Side-chain replacements in a nanobody against a Paenibacillus DUF2642 protein

The target was a DUF2642 domain-containing protein from an unclassified Paenibacillus.

Target sequence: MSIISNGNQILPGTAIYSLLKRHIGSIIYITTSTGNEEGQLMAFNANFLTITTTALETKYVLTAELVSFTFRS

Starting nanobody, numbered sequentially along the chain: EVQLVESGGGLVQAGGSLRLSCAASGFAVRRGLFTWYRQAPGKEREWVAAIDVEGIPFYADSVKGRFTISRDNSKNTVYLQMNSLKPEDTAVYYCNVRVRGRSGRVDEYWGQGTQVTVSS

Computed backbone of the complex, before any changes:
Amino acid sequence: MSIISNGNQILPGTAIYSLLKRHIGSIIYITTSTGNEEGQLMAFNANFLTITTTALETKYVLTAELVSFTFRS
Amino acid sequence: EVQLVESGGGLVQAGGSLRLSCAASGFAVRRGLFTWYRQAPGKEREWVAAIDVEGIPFYADSVKGRFTISRDNSKNTVYLQMNSLKPEDTAVYYCNVRVRGRSGRVDEYWGQGTQVTVSS
Repeated sequence: MSIISNGNQILPGTAIYSLLKRHIGSIIYITTSTGNEEGQLMAFNANFLTITTTALETKYVLTAELVSFTFRS
Repeated sequence: EVQLVESGGGLVQAGGSLRLSCAASGFAVRRGLFTWYRQAPGKEREWVAAIDVEGIPFYADSVKGRFTISRDNSKNTVYLQMNSLKPEDTAVYYCNVRVRGRSGRVDEYWGQGTQVTVSS
């Protein structure tokens, strides 16, 4: 499943917030304005997602840079 | 060979506490991303808590403030301390690890699960 973001904040009460919350712990594939990221979704807030990459490194992906994302499980 | 063995489950009254253990062999726990999941009968598996390779903990909203994940490198064990237990915490709890093997590939391993039952 893929969702396209316009780069704004992810706020409680929005569909995108609910979607991400439901998929914490899942593998997420993210397209940003500068490239692609893949990892386990660990947390998020209005300003960034926290993932643990396939290299087991922590990465913070800014919500302003999101273009789309897909979940795999 | 990598193995995970969960223990510490049991029957407890609401408001009680349990500590789950995930004992690892075949690798050092500090090298893995550990995640606790749970699955109640008739429900989908639910993510509960995780501790990353840097030791930073993460929690589902439903358990935040009540559960604590921790890592003891000397015992090669990850713990889930569960306080203020509620009947809705009743489930089989599974330990999962993602860890880099010798080839550089990240491999995933699961424990067998431990039953937690919280009575009202």

All structures and binding outcomes described here were computed rather than measured.

The first step introduced Arg31Met, Thr35Phe, Arg98Gln and Val106Asp into the starting nanobody, the initial working design, and produced a large loss in predicted binding. Thr35 in CDR1 and Arg98 in CDR3 had hydrogen-bonded to target Gln40, with Arg98 also lying against target Ile27. Val106 had rested on target Thr54 and Leu56, which Arg31 only grazed. The variant could not be placed reliably, perhaps because phenylalanine cannot keep the hydrogen bond and aspartate puts charge beside a leucine.

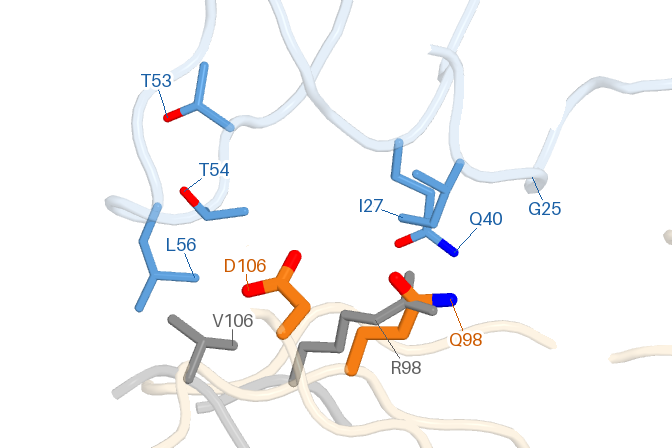
Arg98Gln and Val106Asp near target Ile27, Gln40, Thr54 and Leu56, with old side chains gray, new ones orange and target residues blue. Each close-up shows one of several predicted models, with close polar atoms joined by dashes; the description keeps to bonds found in a majority of the models.

According to the prediction, the next variant, with Thr35Asn, Phe58Tyr, Arg98Leu and Val99Trp, bound about as well as the working design. Asn35 kept the hydrogen bond to target Gln40, but Leu98 could not, and Trp99, like the valine, merely brushed target Leu56. In CDR2, Phe58 had covered target Met42, Ala43 and Thr50, whereas Tyr58 retained only Met42. Binder Arg100 also lost its bond to the target Ala55 backbone. These contacts did not explain the neutral result, and the variant was not kept.

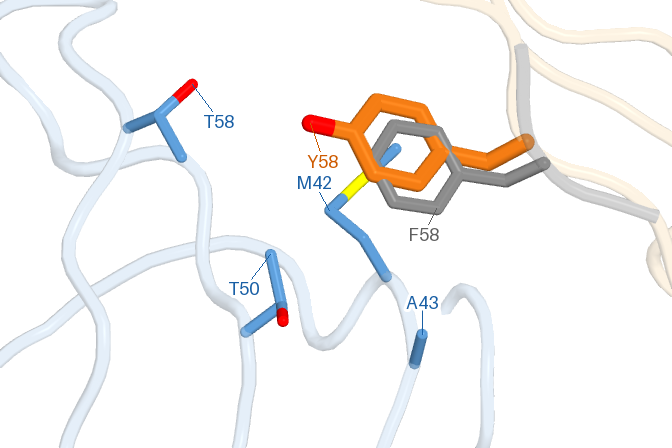
Phe58Tyr beside target Met42, Ala43 and Thr50.

With Leu33Ser and Val106Leu, the model showed looser binding and no dependable pose. Leu33 in CDR1 had packed against target Gln40, Met42 and Thr52, a surface that a small, polar serine would probably cover poorly. The longer Leu106 may also have fitted less well against target Thr54 and Leu56.

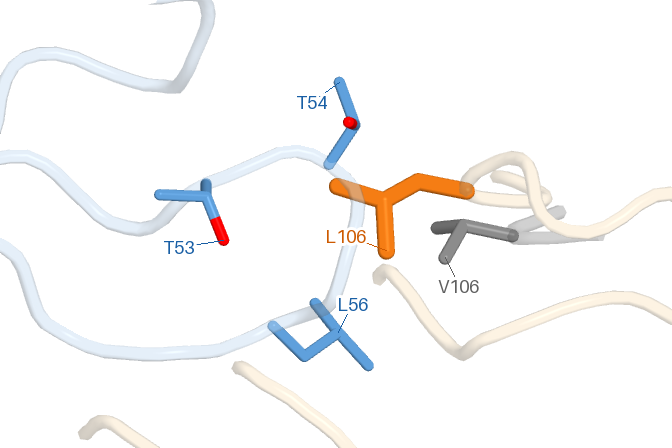
Val106Leu, laid onto the earlier pose, near target Thr54 and Leu56.

Arg98Leu with Val99Leu greatly reduced predicted binding, leaving the pose uncertain. Leucine could not reproduce the hydrogen bond from Arg98 to target Gln40, while Val99 had had little contact to lose. Yet Leu98 had been tolerated in the second step, so its cost apparently depended on the accompanying replacements.

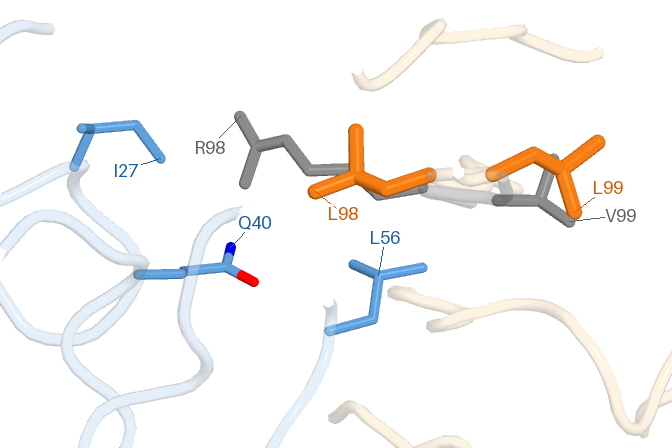
Arg98Leu and Val99Leu near target Ile27, Gln40 and Leu56.

Modelling Asp52Tyr and Glu54Asp suggested much poorer binding. In CDR2, Asp52 had hydrogen-bonded to target Thr58, which Glu54 only skimmed. No credible complex emerged, and the bulky tyrosine may have been unable to take over that short polar link.

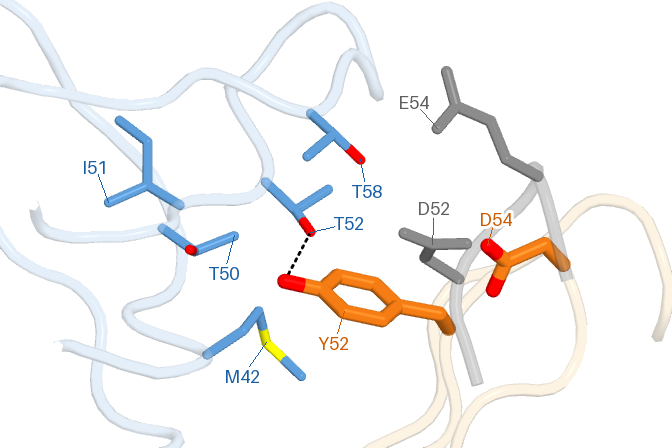
Asp52Tyr and Glu54Asp near target Thr50, Thr52 and Thr58.

Predicted binding after Asp52Gln and Val99Met was much weaker, again without a settled pose. Glutamine can form hydrogen bonds but lacks the carboxylate that Asp52 had offered to target Thr58. That may have mattered, although the change at position 99, beside target Leu56, could have contributed.

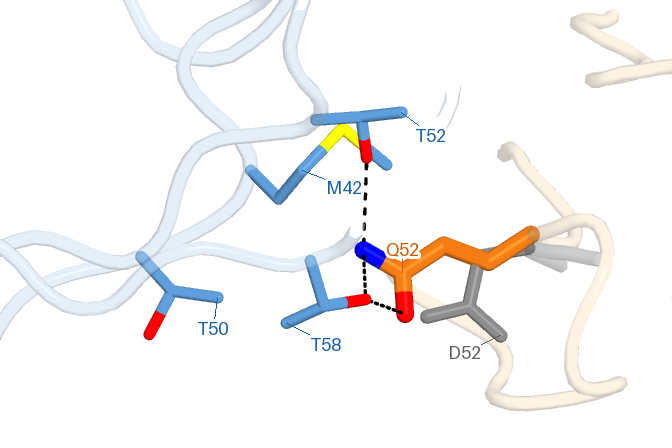
Asp52Gln near target Met42, Thr50, Thr52 and Thr58.

Introduced into the working design, Leu33Thr and Thr35Ala produced a large computed loss in binding. Threonine offered less nonpolar surface than Leu33 had laid against target Met42 and its neighbours, and Ala35 had no hydroxyl for target Gln40. Either change might explain why the nanobody could no longer be positioned reliably.

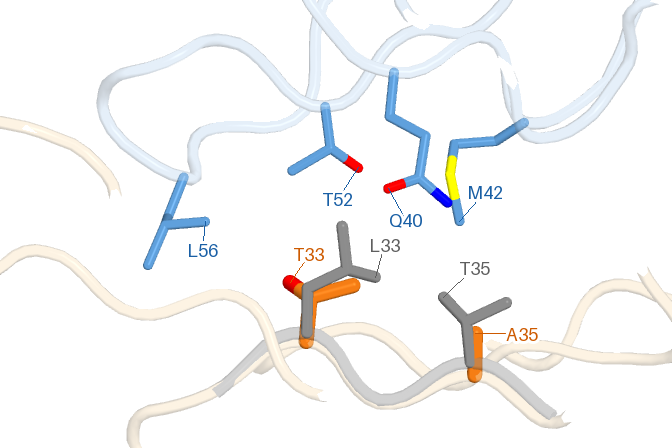
Leu33Thr and Thr35Ala, laid onto the earlier pose, near target Gln40, Met42 and Thr52.

The Arg31Gln, Arg98Asn variant was predicted to bind far worse than the working design. Both replacements removed positive charge, but Arg31 had made only a glancing contact. Although no trustworthy pose was available, asparagine was plausibly too short to lie along target Ile27 and reach Gln40 as Arg98 had.

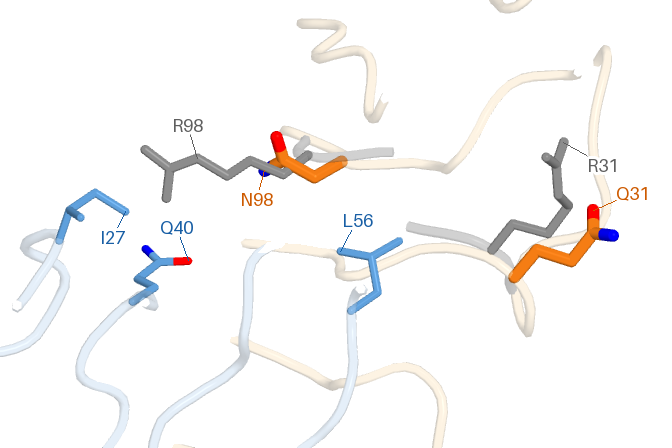
Arg98Asn and Arg31Gln near target Ile27, Gln40 and Leu56.

Introducing Phe58Tyr and Arg98Leu gave looser modelled binding and an unresolved pose. The pair added a hydroxyl to the ring on target Met42, Ala43 and Thr50 and removed a hydrogen-bond donor for target Gln40. Both had been present in the neutral second step, suggesting that Asn35, Trp99 or the two together had compensated there.

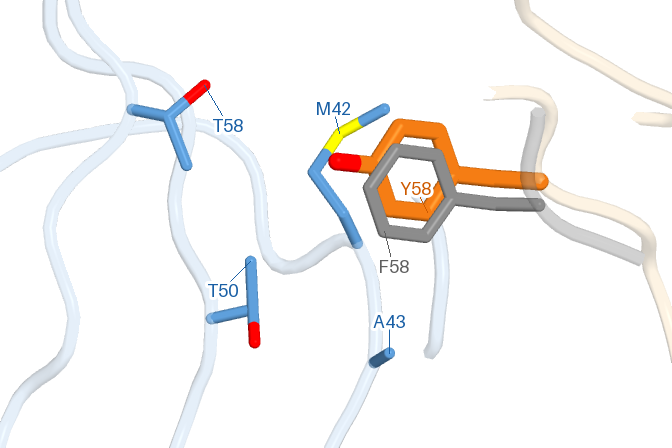
Phe58Tyr near target Met42, Ala43, Thr50 and Thr58.

Val53Leu with Asp107Gly improved predicted binding. Leu53 in CDR2 packed against target Leu56 as valine had, and its extra carbon may have suited that nonpolar partner. Position 107 in CDR3 made no lasting contact before or after, so glycine might have acted through loop flexibility or charge. Binder Arg100 stopped packing against target Ala55 but kept its backbone hydrogen bond. The variant became the working design, though neither replacement could be credited alone.

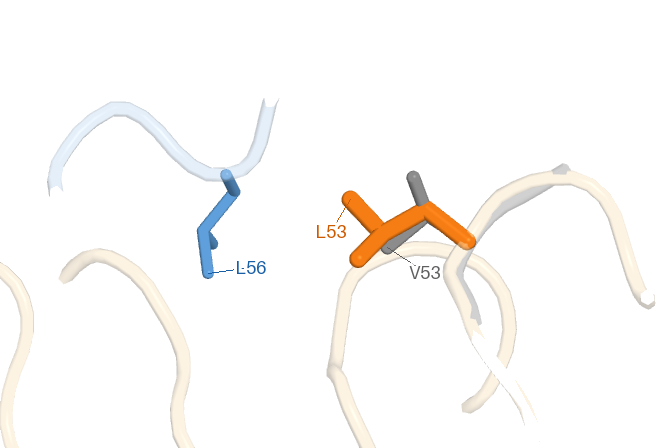
Val53Leu beside target Leu56.

Modelling Leu33Phe, Ala50Ile, Leu53Gly and Arg100Asn suggested far poorer binding, with no convincing pose. Larger side chains at 33 and 50 may have crowded target Met42, which Ala50 had scarcely touched. Gly53 left nothing to pack against target Leu56, and Asn100 probably lacked the reach of arginine to the target Ala55 backbone.

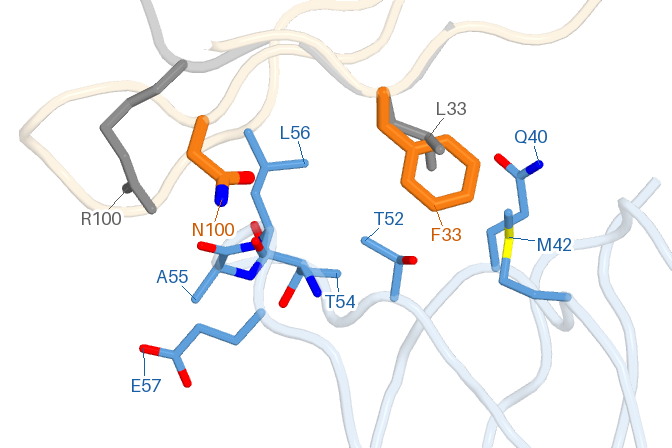
Leu33Phe and Arg100Asn, laid onto the earlier pose, near target Gln40, Met42, Thr52 and Ala55.

After Asp52Ser, Phe58Tyr, Arg98Ile and Arg100Met, computed binding was much weaker and the pose indeterminate. Nonpolar side chains could not replace the arginine hydrogen bonds to target Gln40 and Ala55. The ring on target Met42 was also altered, and serine removed the carboxylate of Asp52, which by then only grazed target Thr52 and Thr58. The loss could not be apportioned among them.

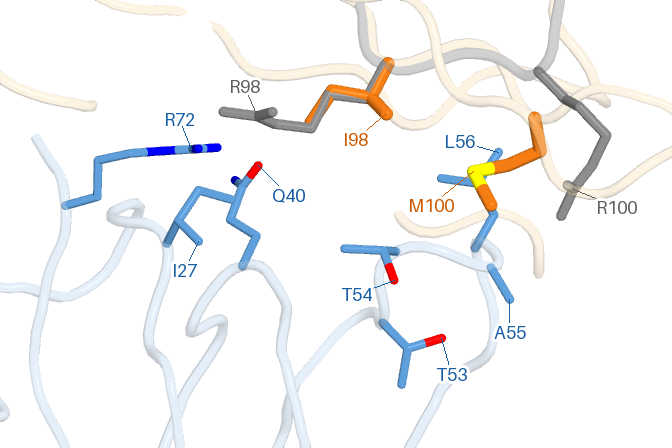
Arg98Ile and Arg100Met, laid onto the earlier pose, near target Ile27, Gln40 and Ala55.

Leu33Gln and Phe58Thr produced a large loss in predicted binding. Leu33 and Phe58 had both packed against target Met42, and the variant found no reliable placement. Polar replacements probably stripped away much of the hydrophobic cover for that methionine.

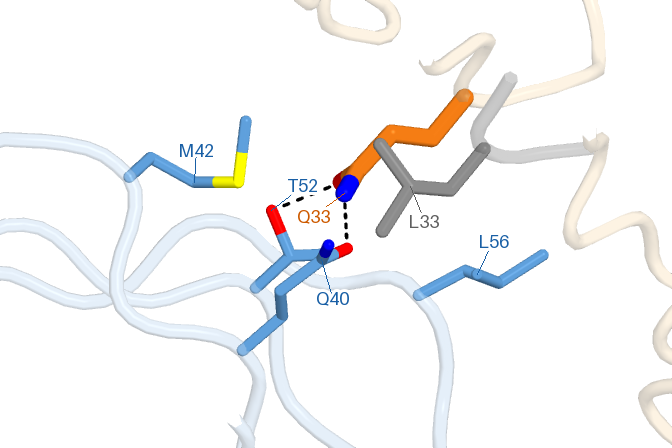
Leu33Gln near target Gln40, Met42 and Thr52.

According to the prediction, the Asp52Glu, Glu54Gln variant bound better than the working design. Glu52 restored the hydrogen bond to target Thr58, plausibly because it carried the same carboxylate on a longer arm, while Gln54 lost the faint contact its predecessor had made there. Binder Leu33 ceased packing against target Gln40 and Met42, and the hydrogen bond to Gln40 passed from binder Thr35 to framework Tyr37. Both replacements were carried forward.

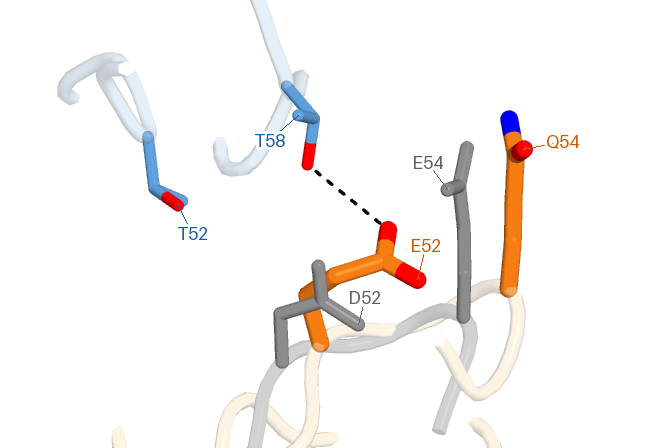
Asp52Glu and Glu54Gln near target Thr52 and Thr58.

With Phe34Met, Ile56Leu, Pro57Thr and Arg98Lys, the model showed tighter binding. Arg98 had by then been only loosely in touch with the target, and Lys98, also long and positive, re-formed the hydrogen bond to target Gln40. Binder Leu56 brushed target Thr58 as well as Tyr60, which isoleucine had grazed, while positions 34 and 57 made no steady contact. In the framework, Asp61 lost its packing against target Lys21 but kept their salt bridge, and Lys64 came near that like charge. The lysine at 98 was a plausible but unproven source of the gain, and all four replacements entered the working design.

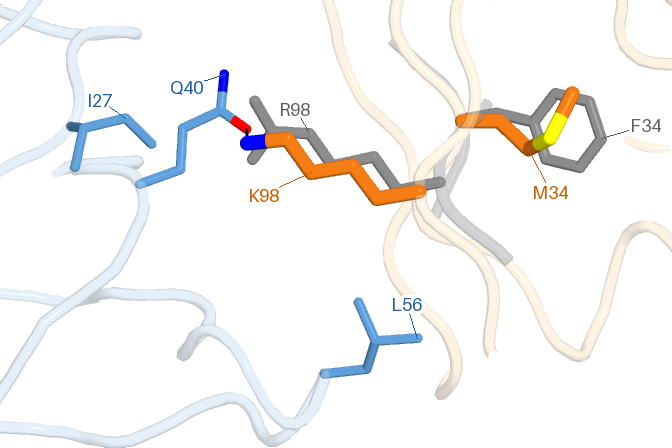
Arg98Lys and Phe34Met, with target Ile27, Gln40 and Leu56.

Leu56Phe with Phe58Tyr sharply reduced predicted binding. Binder Phe56 lost the light contacts with target Thr58 and Tyr60, while Tyr58 still covered target Met42, Ala43 and Thr50. Binder Leu33 regained target Gln40, but the hydrogen bonds from binder Tyr37 to Gln40 and from binder Glu52 to target Thr58 disappeared. The larger rings may have shifted the interface enough to break them, and the pair was discarded.

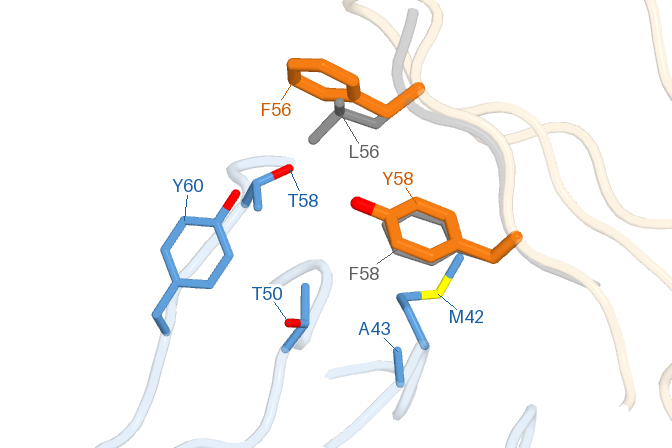
Phe58Tyr and Leu56Phe near target Met42, Ala43, Thr50, Thr58 and Tyr60.

The best design therefore carried Phe34Met, Asp52Glu, Val53Leu, Glu54Gln, Ile56Leu, Pro57Thr, Arg98Lys and Asp107Gly. It was predicted to bind far better than the starting nanobody, with moderate confidence in the modelled interface.

Final sequence: EVQLVESGGGLVQAGGSLRLSCAASGFAVRRGLMTWYRQAPGKEREWVAAIELQGLTFYADSVKGRFTISRDNSKNTVYLQMNSLKPEDTAVYYCNVKVRGRSGRVGEYWGQGTQVTVSS

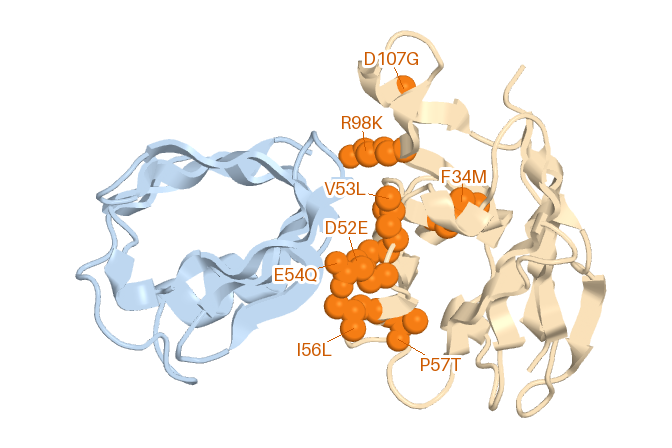
The final complex, with the target pale blue, the binder pale orange and side chains that differ from the start as orange spheres.

Overall, the predictions favored hydrophobic cover for the target's strands. Binder Leu33 lay on target Met42 and Thr52, binder Phe58 on target Met42, Ala43 and Thr50, and binder Leu53 and Val106 on target Leu56. Framework Trp47 covered target Ile24 and Gly25. Alongside this packing, they favored polar side chains with enough reach: binder Glu52 for target Thr58, binder Lys98 and Tyr37 for target Gln40, binder Arg100 for the target Ala55 backbone, and binder Asp61 for target Lys21.

The predictions generally disfavored variants with polar or bulkier residues at binder position 33, loss of the acid at 52, tyrosine or threonine at 58, or uncharged residues at 98 and 100. Because replacements always came in groups, these preferences remained inferences. Each predicted gain paired a conservative change at a contact with other changes at or beyond the edge of the interface.